The starting design is an antibody Fv set against an SCP2 domain-containing protein from Alicyclobacillaceae. Residues are numbered sequentially along each chain.

Target: METIDARTIFAGMKTQFDPSAAKGVNAKIVYELSGHDASSWTLSVQDGALDVCEGRDDGRVQAIVRMSSDDFVKVAMGKANPMTLFMTGKLKIEGDPFLAQKFQSFFKKPDNI

Starting design: VH: QVQLVQSGAEVKKPGSSVKVSCKASGGTISNYVISWVRQAPGQGLEWMGWILVSDGVTNYAQKFQGRVIITADESSNTAYMELNSLKSEDTAVYYCAKQKDDDNPGFDVPTLNGLDIWGQGTMVTVSS VL: DIVLTQTPLSLPVSLGDQASISCRSSQSLLYSYGDSYLHWYLQKPGQSPKLLIYKVSNRASGVPDRFSGSGSGTDFTLKISRVEAEDLGVYFCSQVYFVLSSTFGAGTKLELK

The heavy-chain CDR-H3 loop reaches target Y31 and lies against the helical residues P82, M83, F86, Q101 and Q104, while CDR-H2 covers target M83, T84 and M87. The light chain surrounds target F98 with aromatic rings and forms a salt bridge to target K102.

Every structure and binding effect described here is computed rather than measured. Each design is compared with the reference, the best design up to that point.

## Design 1

Heavy-chain T58D/P110Y with light-chain L100M is predicted to disfavor binding. Heavy-chain P110 rests on target P82, M83 and F86, its backbone hydrogen-bonded to target Q101, whereas tyrosine only grazes target N81. Light-chain M100 loses leucine's contact with target F86, and heavy-chain position 58 stays peripheral. Losing the compact proline is a plausible cause, though it is not tested alone.

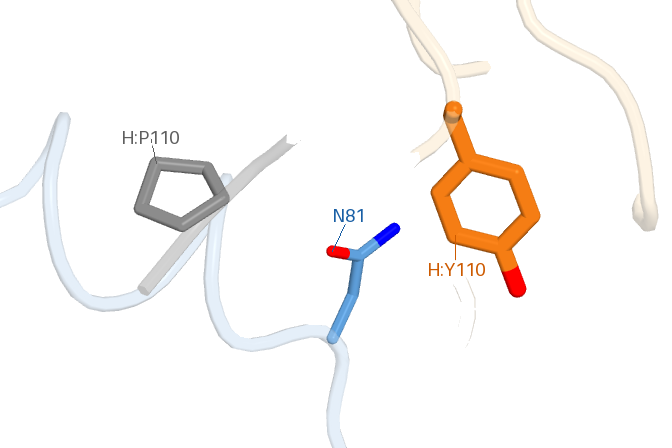
Heavy-chain P110Y near target N81, with the old binder laid onto the new pose, the old side chain gray, the new one orange and the target blue. Throughout, dashed lines are the polar contacts of just the one model drawn; the text goes by what most predictions agree on, which may be fewer bonds.

## Design 2

The variant carries heavy-chain G106F, and the computed verdict is destabilizing for binding. The glycine only brushes target Q104, and with phenylalanine no reliable pose emerges. The contacts offer no explanation.

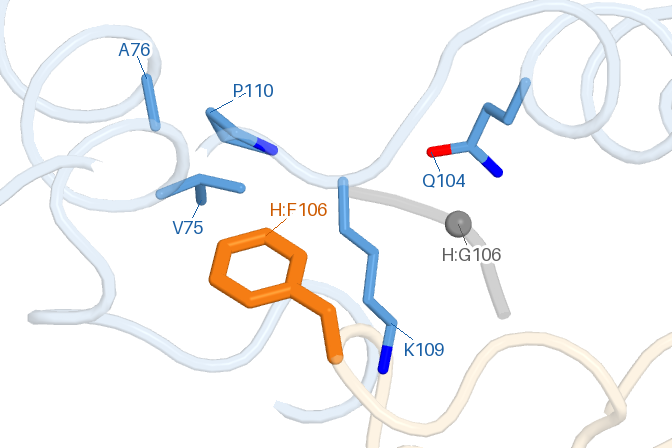
Heavy-chain G106F laid onto the earlier pose, near target V75, A76, Q104, K109 and P110.

## Design 3

Once heavy-chain D101Q/D108T is made, the predicted interaction is severely undermined. Heavy-chain D101 has no lasting target contact, while D108 hydrogen-bonds to target Y31. The variant cannot be placed with confidence, so neither replacement can be singled out.

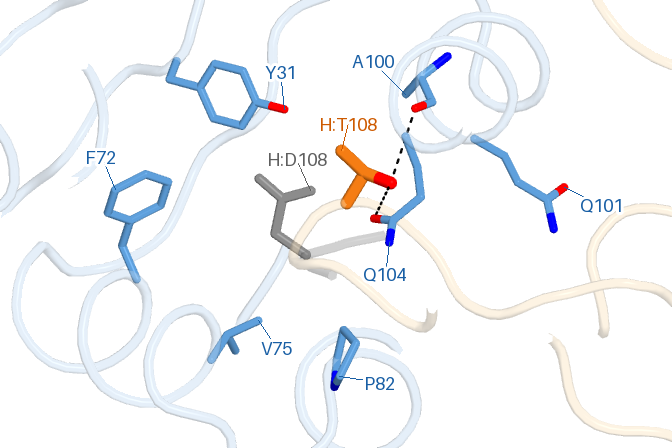
Heavy-chain D108T among target Y31, F72, V75 and Q104.

## Design 4

If the heavy chain takes on N104Y/G106F/D108T, its predicted engagement with the target is enhanced, and this design becomes the reference. Heavy-chain Y104 keeps asparagine's contact with target S105 and adds target Q104. Heavy-chain F106 lies against target F107 and P110. Heavy-chain T108 retains the hydrogen bond to target Y31 and gains packing on target V75, as suits a small, uncharged side chain with both hydroxyl and methyl groups.

G106F has already fared poorly alone, as has D108T in another pairing, so the benefit appears to depend on the surrounding loop sequence.

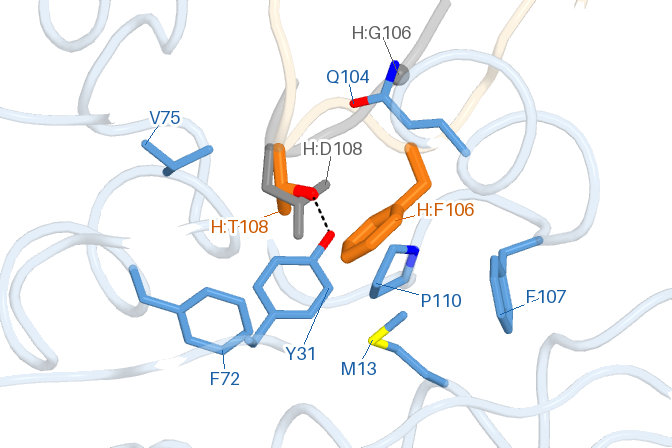
Heavy-chain D108T and G106F with target M13, Y31, V75, F107 and P110.

## Design 5

Light-chain S32Q/D35M strongly disfavors binding in the model. Light-chain position 32 is marginal with either residue. Light-chain M35 still lies against target K102 but cannot form aspartate's salt bridge, and that missing charge pair is the likelier cause.

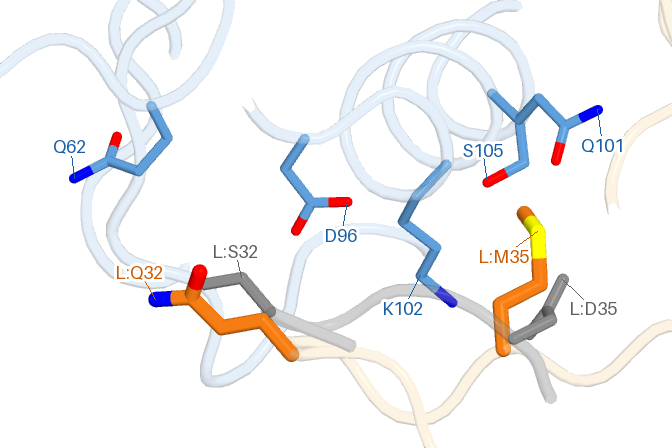
Light-chain S32Q/D35M near target Q62, D96 and K102.

## Design 6

Here the replacement is heavy-chain D101Q, and the predicted verdict is stabilizing. It joins the reference. Neither residue holds a steady target contact, yet nearby heavy-chain residues gain some: D103 forms a salt bridge with target K109, P105 meets target F107, and F106 reaches target I9. Removing the charge may help the loop settle. The same replacement is part of the unfavorable design 3, which again suggests that context matters.

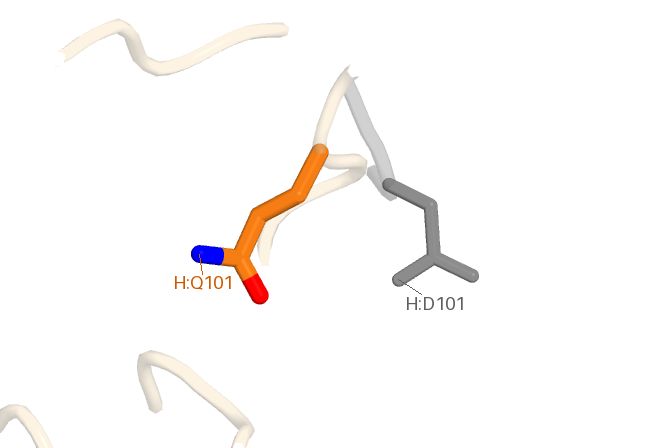
Heavy-chain D101Q, with no target residue close enough to draw.

## Design 7

With heavy-chain L112P and light-chain Y31I in place, the modelled interaction is greatly weakened. Proline gives up leucine's packing on target M83 and only skims target Q101, while isoleucine still touches target F98. Despite a few gains elsewhere, the salt bridge to target K109 and heavy-chain T111's contact with target Q101 disappear. Proline may distort the loop, but the two effects are not separated.

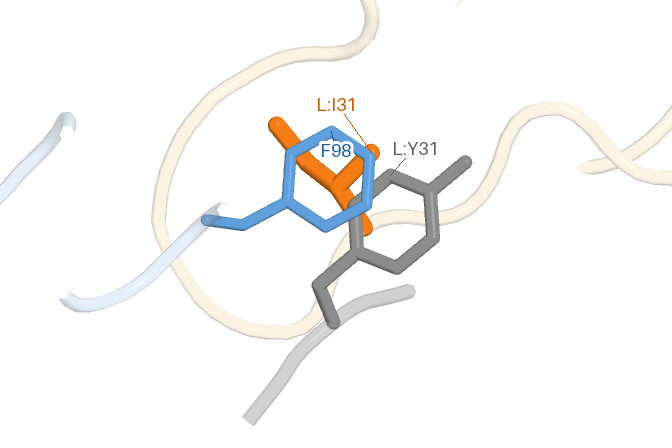
Light-chain Y31I beside target F98.

## Design 8

Should the light chain take on G34S/Y97S, engagement is expected to be heavily impaired. Light-chain G34 sits at the fringe of target F98 and K102, and light-chain Y97 packs against that same phenylalanine. The variant has no dependable pose. Losing an aromatic partner for target F98 could be responsible, as could losing glycine's backbone freedom.

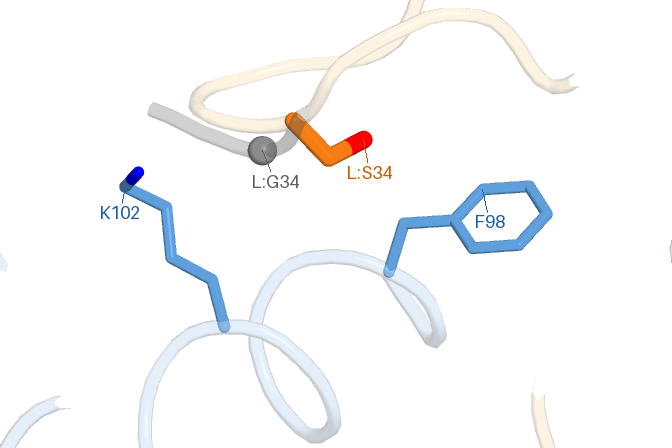
Light-chain G34S near target F98 and K102.

## Design 9

Heavy-chain T108Y is predicted to disfavor binding strongly. In the reference, threonine fits against target F72 and V75, hydrogen-bonds to target Y31 and makes a backbone hydrogen bond with target Q104. Tyrosine merely grazes target P82. The pose shifts, and heavy-chain D103, Y104 and P105 each lose a contact. The site appears too tight for a ring, even one bearing a hydroxyl.

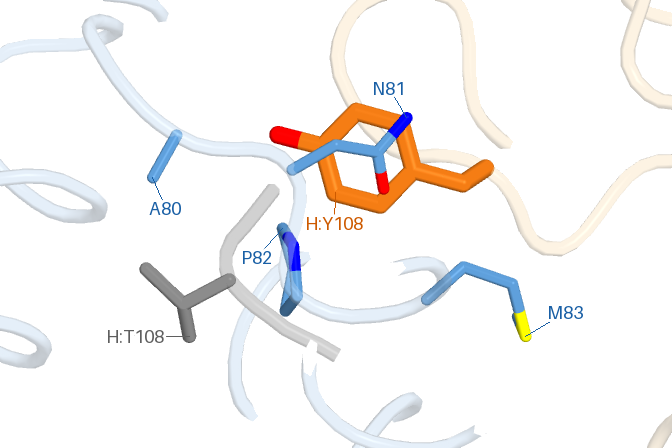
Heavy-chain T108Y near target A80, N81, P82 and M83, with the old binder laid onto the new pose.

## Design 10

For the variant heavy-chain L112Y, the computed verdict is strongly destabilizing. Leucine lies against target M83, whereas tyrosine finds no lasting target contact. Together with the proline in design 7, this suggests that the position suits leucine's size and shape better than either ring.

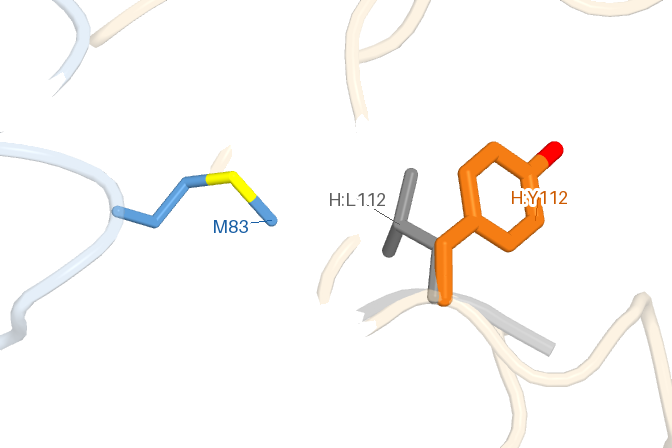
Heavy-chain L112Y beside target M83.

## Design 11

Once heavy-chain P110A and light-chain L100W are introduced, the predicted interaction is badly undermined. No trustworthy pose remains. Alanine would offer less surface than proline to target P82, M83 and F86, and tryptophan adds bulk where leucine only brushes target F86. As in design 1, both positions change together, leaving their shares uncertain.

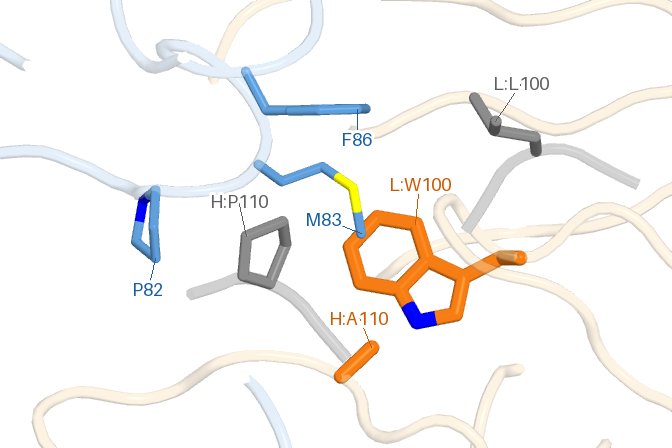
Heavy-chain P110A and light-chain L100W laid onto the earlier pose, near target P82, M83 and F86.

## Design 12

If the binder adopts light-chain Y31R, its engagement is expected to be sharply impaired. The tyrosine packs on target F98, and the arginine variant cannot be positioned reliably. Isoleucine keeps that contact in design 7 yet also belongs to an unfavorable design, so an aromatic ring is probably the better partner.

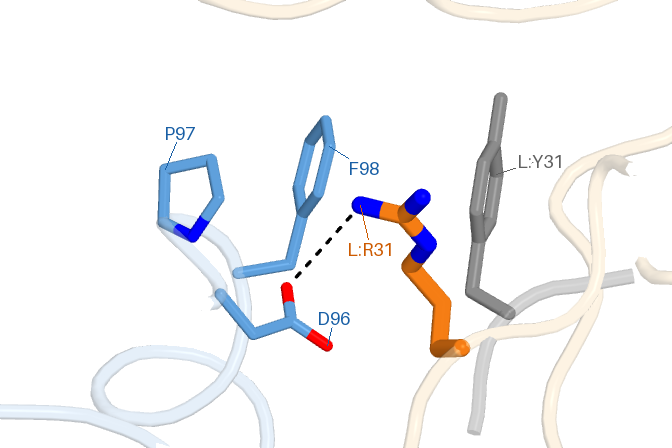
Light-chain Y31R near target D96, P97 and F98.

## Design 13

Heavy-chain Y104F/T108V disfavors binding in the model. Each replacement removes a hydroxyl. Heavy-chain F104 keeps target Q104 but loses target S105. Valine, though close to threonine in size, loses the hydrogen bond to target Y31 and packs on target A100 and Q101 instead of F72 and V75. Shape alone seems insufficient, although neither hydroxyl is tested separately.

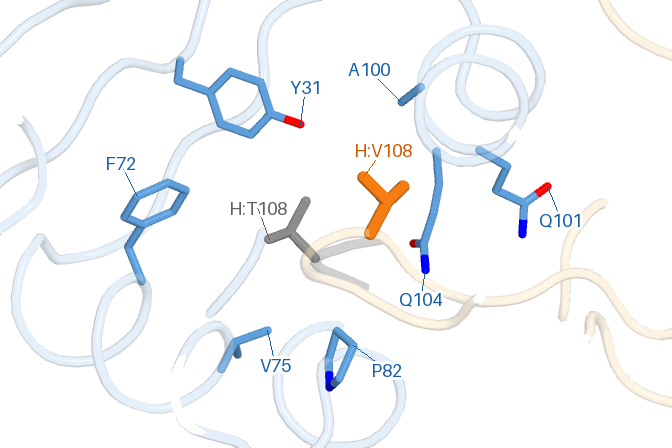
Heavy-chain T108V among target Y31, F72, V75, A100 and Q101.

## Design 14

This variant combines heavy-chain Y104G with light-chain Y97D, and the predicted verdict is strongly destabilizing. Glycine has no ring to lay on target Q104 and S105, and aspartate makes only glancing contact with the nonpolar target F98. The salt bridge to target K109 also goes, despite a few new contacts elsewhere. Either lost ring could contribute.

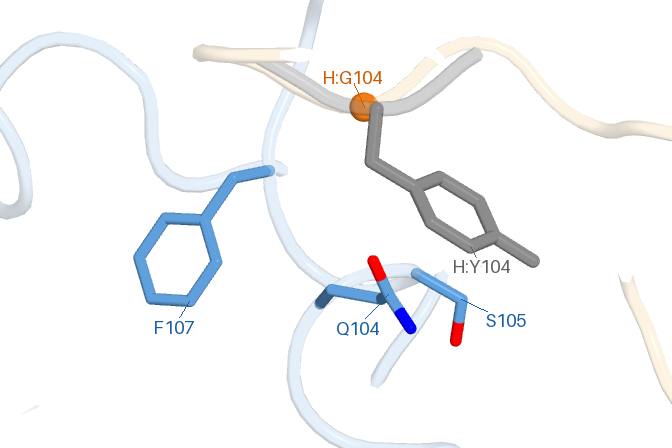
Heavy-chain Y104G near target Q104, S105 and F107.

## Design 15

Once heavy-chain G114H and light-chain Y37T are made, the predicted interaction is strengthened, and both pass into the reference. Heavy-chain position 114 has no steady target contact before or after. Light-chain T37 gives up tyrosine's faint touch on target Q101, and heavy-chain L112 stops packing on target M83. These contacts do not explain the gain, which may arise within the antibody.

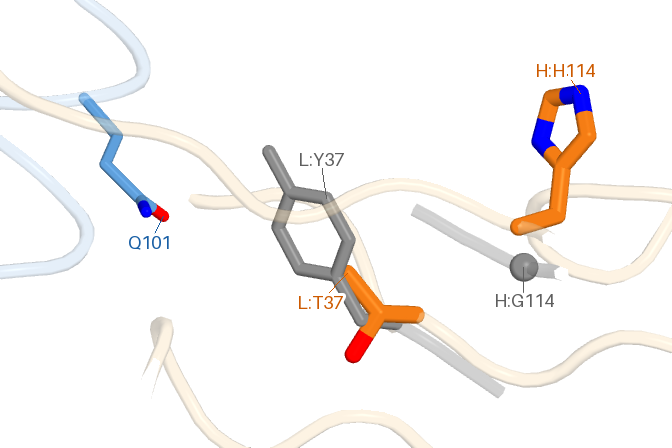
Light-chain Y37T and heavy-chain G114H, with target Q101.

## Design 16

If the binder takes on heavy-chain F106G and light-chain Y33E, its engagement is expected to be greatly impaired. In the reference, heavy-chain F106 covers target I9, G12, M13, Q16 and F107, a largely nonpolar patch that glycine leaves bare. Light-chain Y33 spans target V25, N26, A27 and L99 and hydrogen-bonds to the N26 backbone, whereas glutamate contacts only target K102. Two broad aromatic contacts vanish together, and both probably matter.

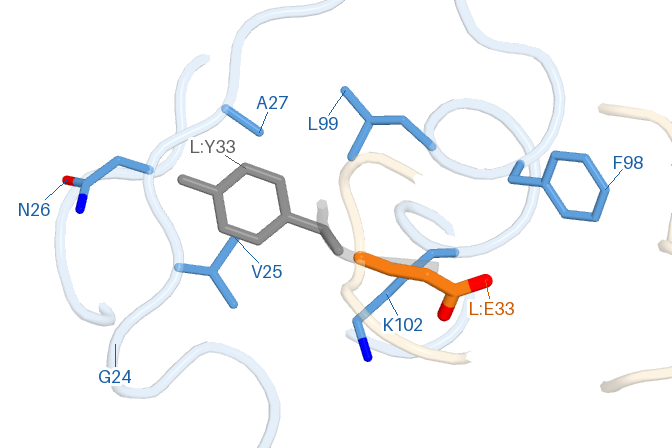
Light-chain Y33E near target V25, N26, A27, L99 and K102.

## What the target wants

The best overall is design 15, which carries heavy-chain D101Q/N104Y/G106F/D108T/G114H and light-chain Y37T. It has a confidently modelled interface and is predicted to bind far better than the starting design.

Final design: VH: QVQLVQSGAEVKKPGSSVKVSCKASGGTISNYVISWVRQAPGQGLEWMGWILVSDGVTNYAQKFQGRVIITADESSNTAYMELNSLKSEDTAVYYCAKQKQDDYPFFTVPTLNHLDIWGQGTMVTVSS VL: DIVLTQTPLSLPVSLGDQASISCRSSQSLLYSYGDSTLHWYLQKPGQSPKLLIYKVSNRASGVPDRFSGSGSGTDFTLKISRVEAEDLGVYFCSQVYFVLSSTFGAGTKLELK

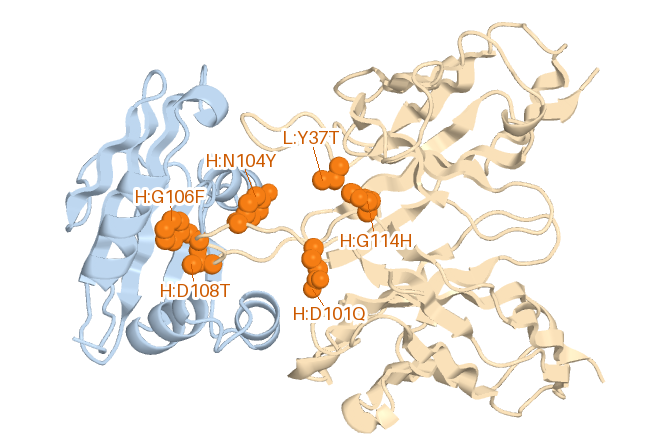
The final complex, with the target pale blue, the binder pale orange and side chains that differ from the start as orange spheres.

The predictions favor a CDR-H3 that pairs aromatic cover with small, close-fitting residues. In the heavy chain, that means Y104 over target Q104 and S105, F106 on the patch around target I9 and M13, a small hydrogen-bonding T108 beside target Y31, and P110 against target P82, M83 and F86. Y104, F106 and T108 are best adopted together, with neutral Q101 behind them. Heavy-chain W50 and V57, never varied, supply nonpolar cover for target M87.

In the light chain, the predictions favor aromatic Y31 and Y97 around target F98, and Y33 along target V25 to A27. Acidic residues complement the target's lysines, with light-chain D35 meeting K102 and heavy-chain D103 meeting K109.

The predictions argue against tyrosine at heavy-chain 108 or 112, replacing heavy-chain P110, neutralizing light-chain D35, and trading these contacting aromatic rings for small or charged residues. Much of this rests on combined replacements, and the value of any one can depend on its neighbors.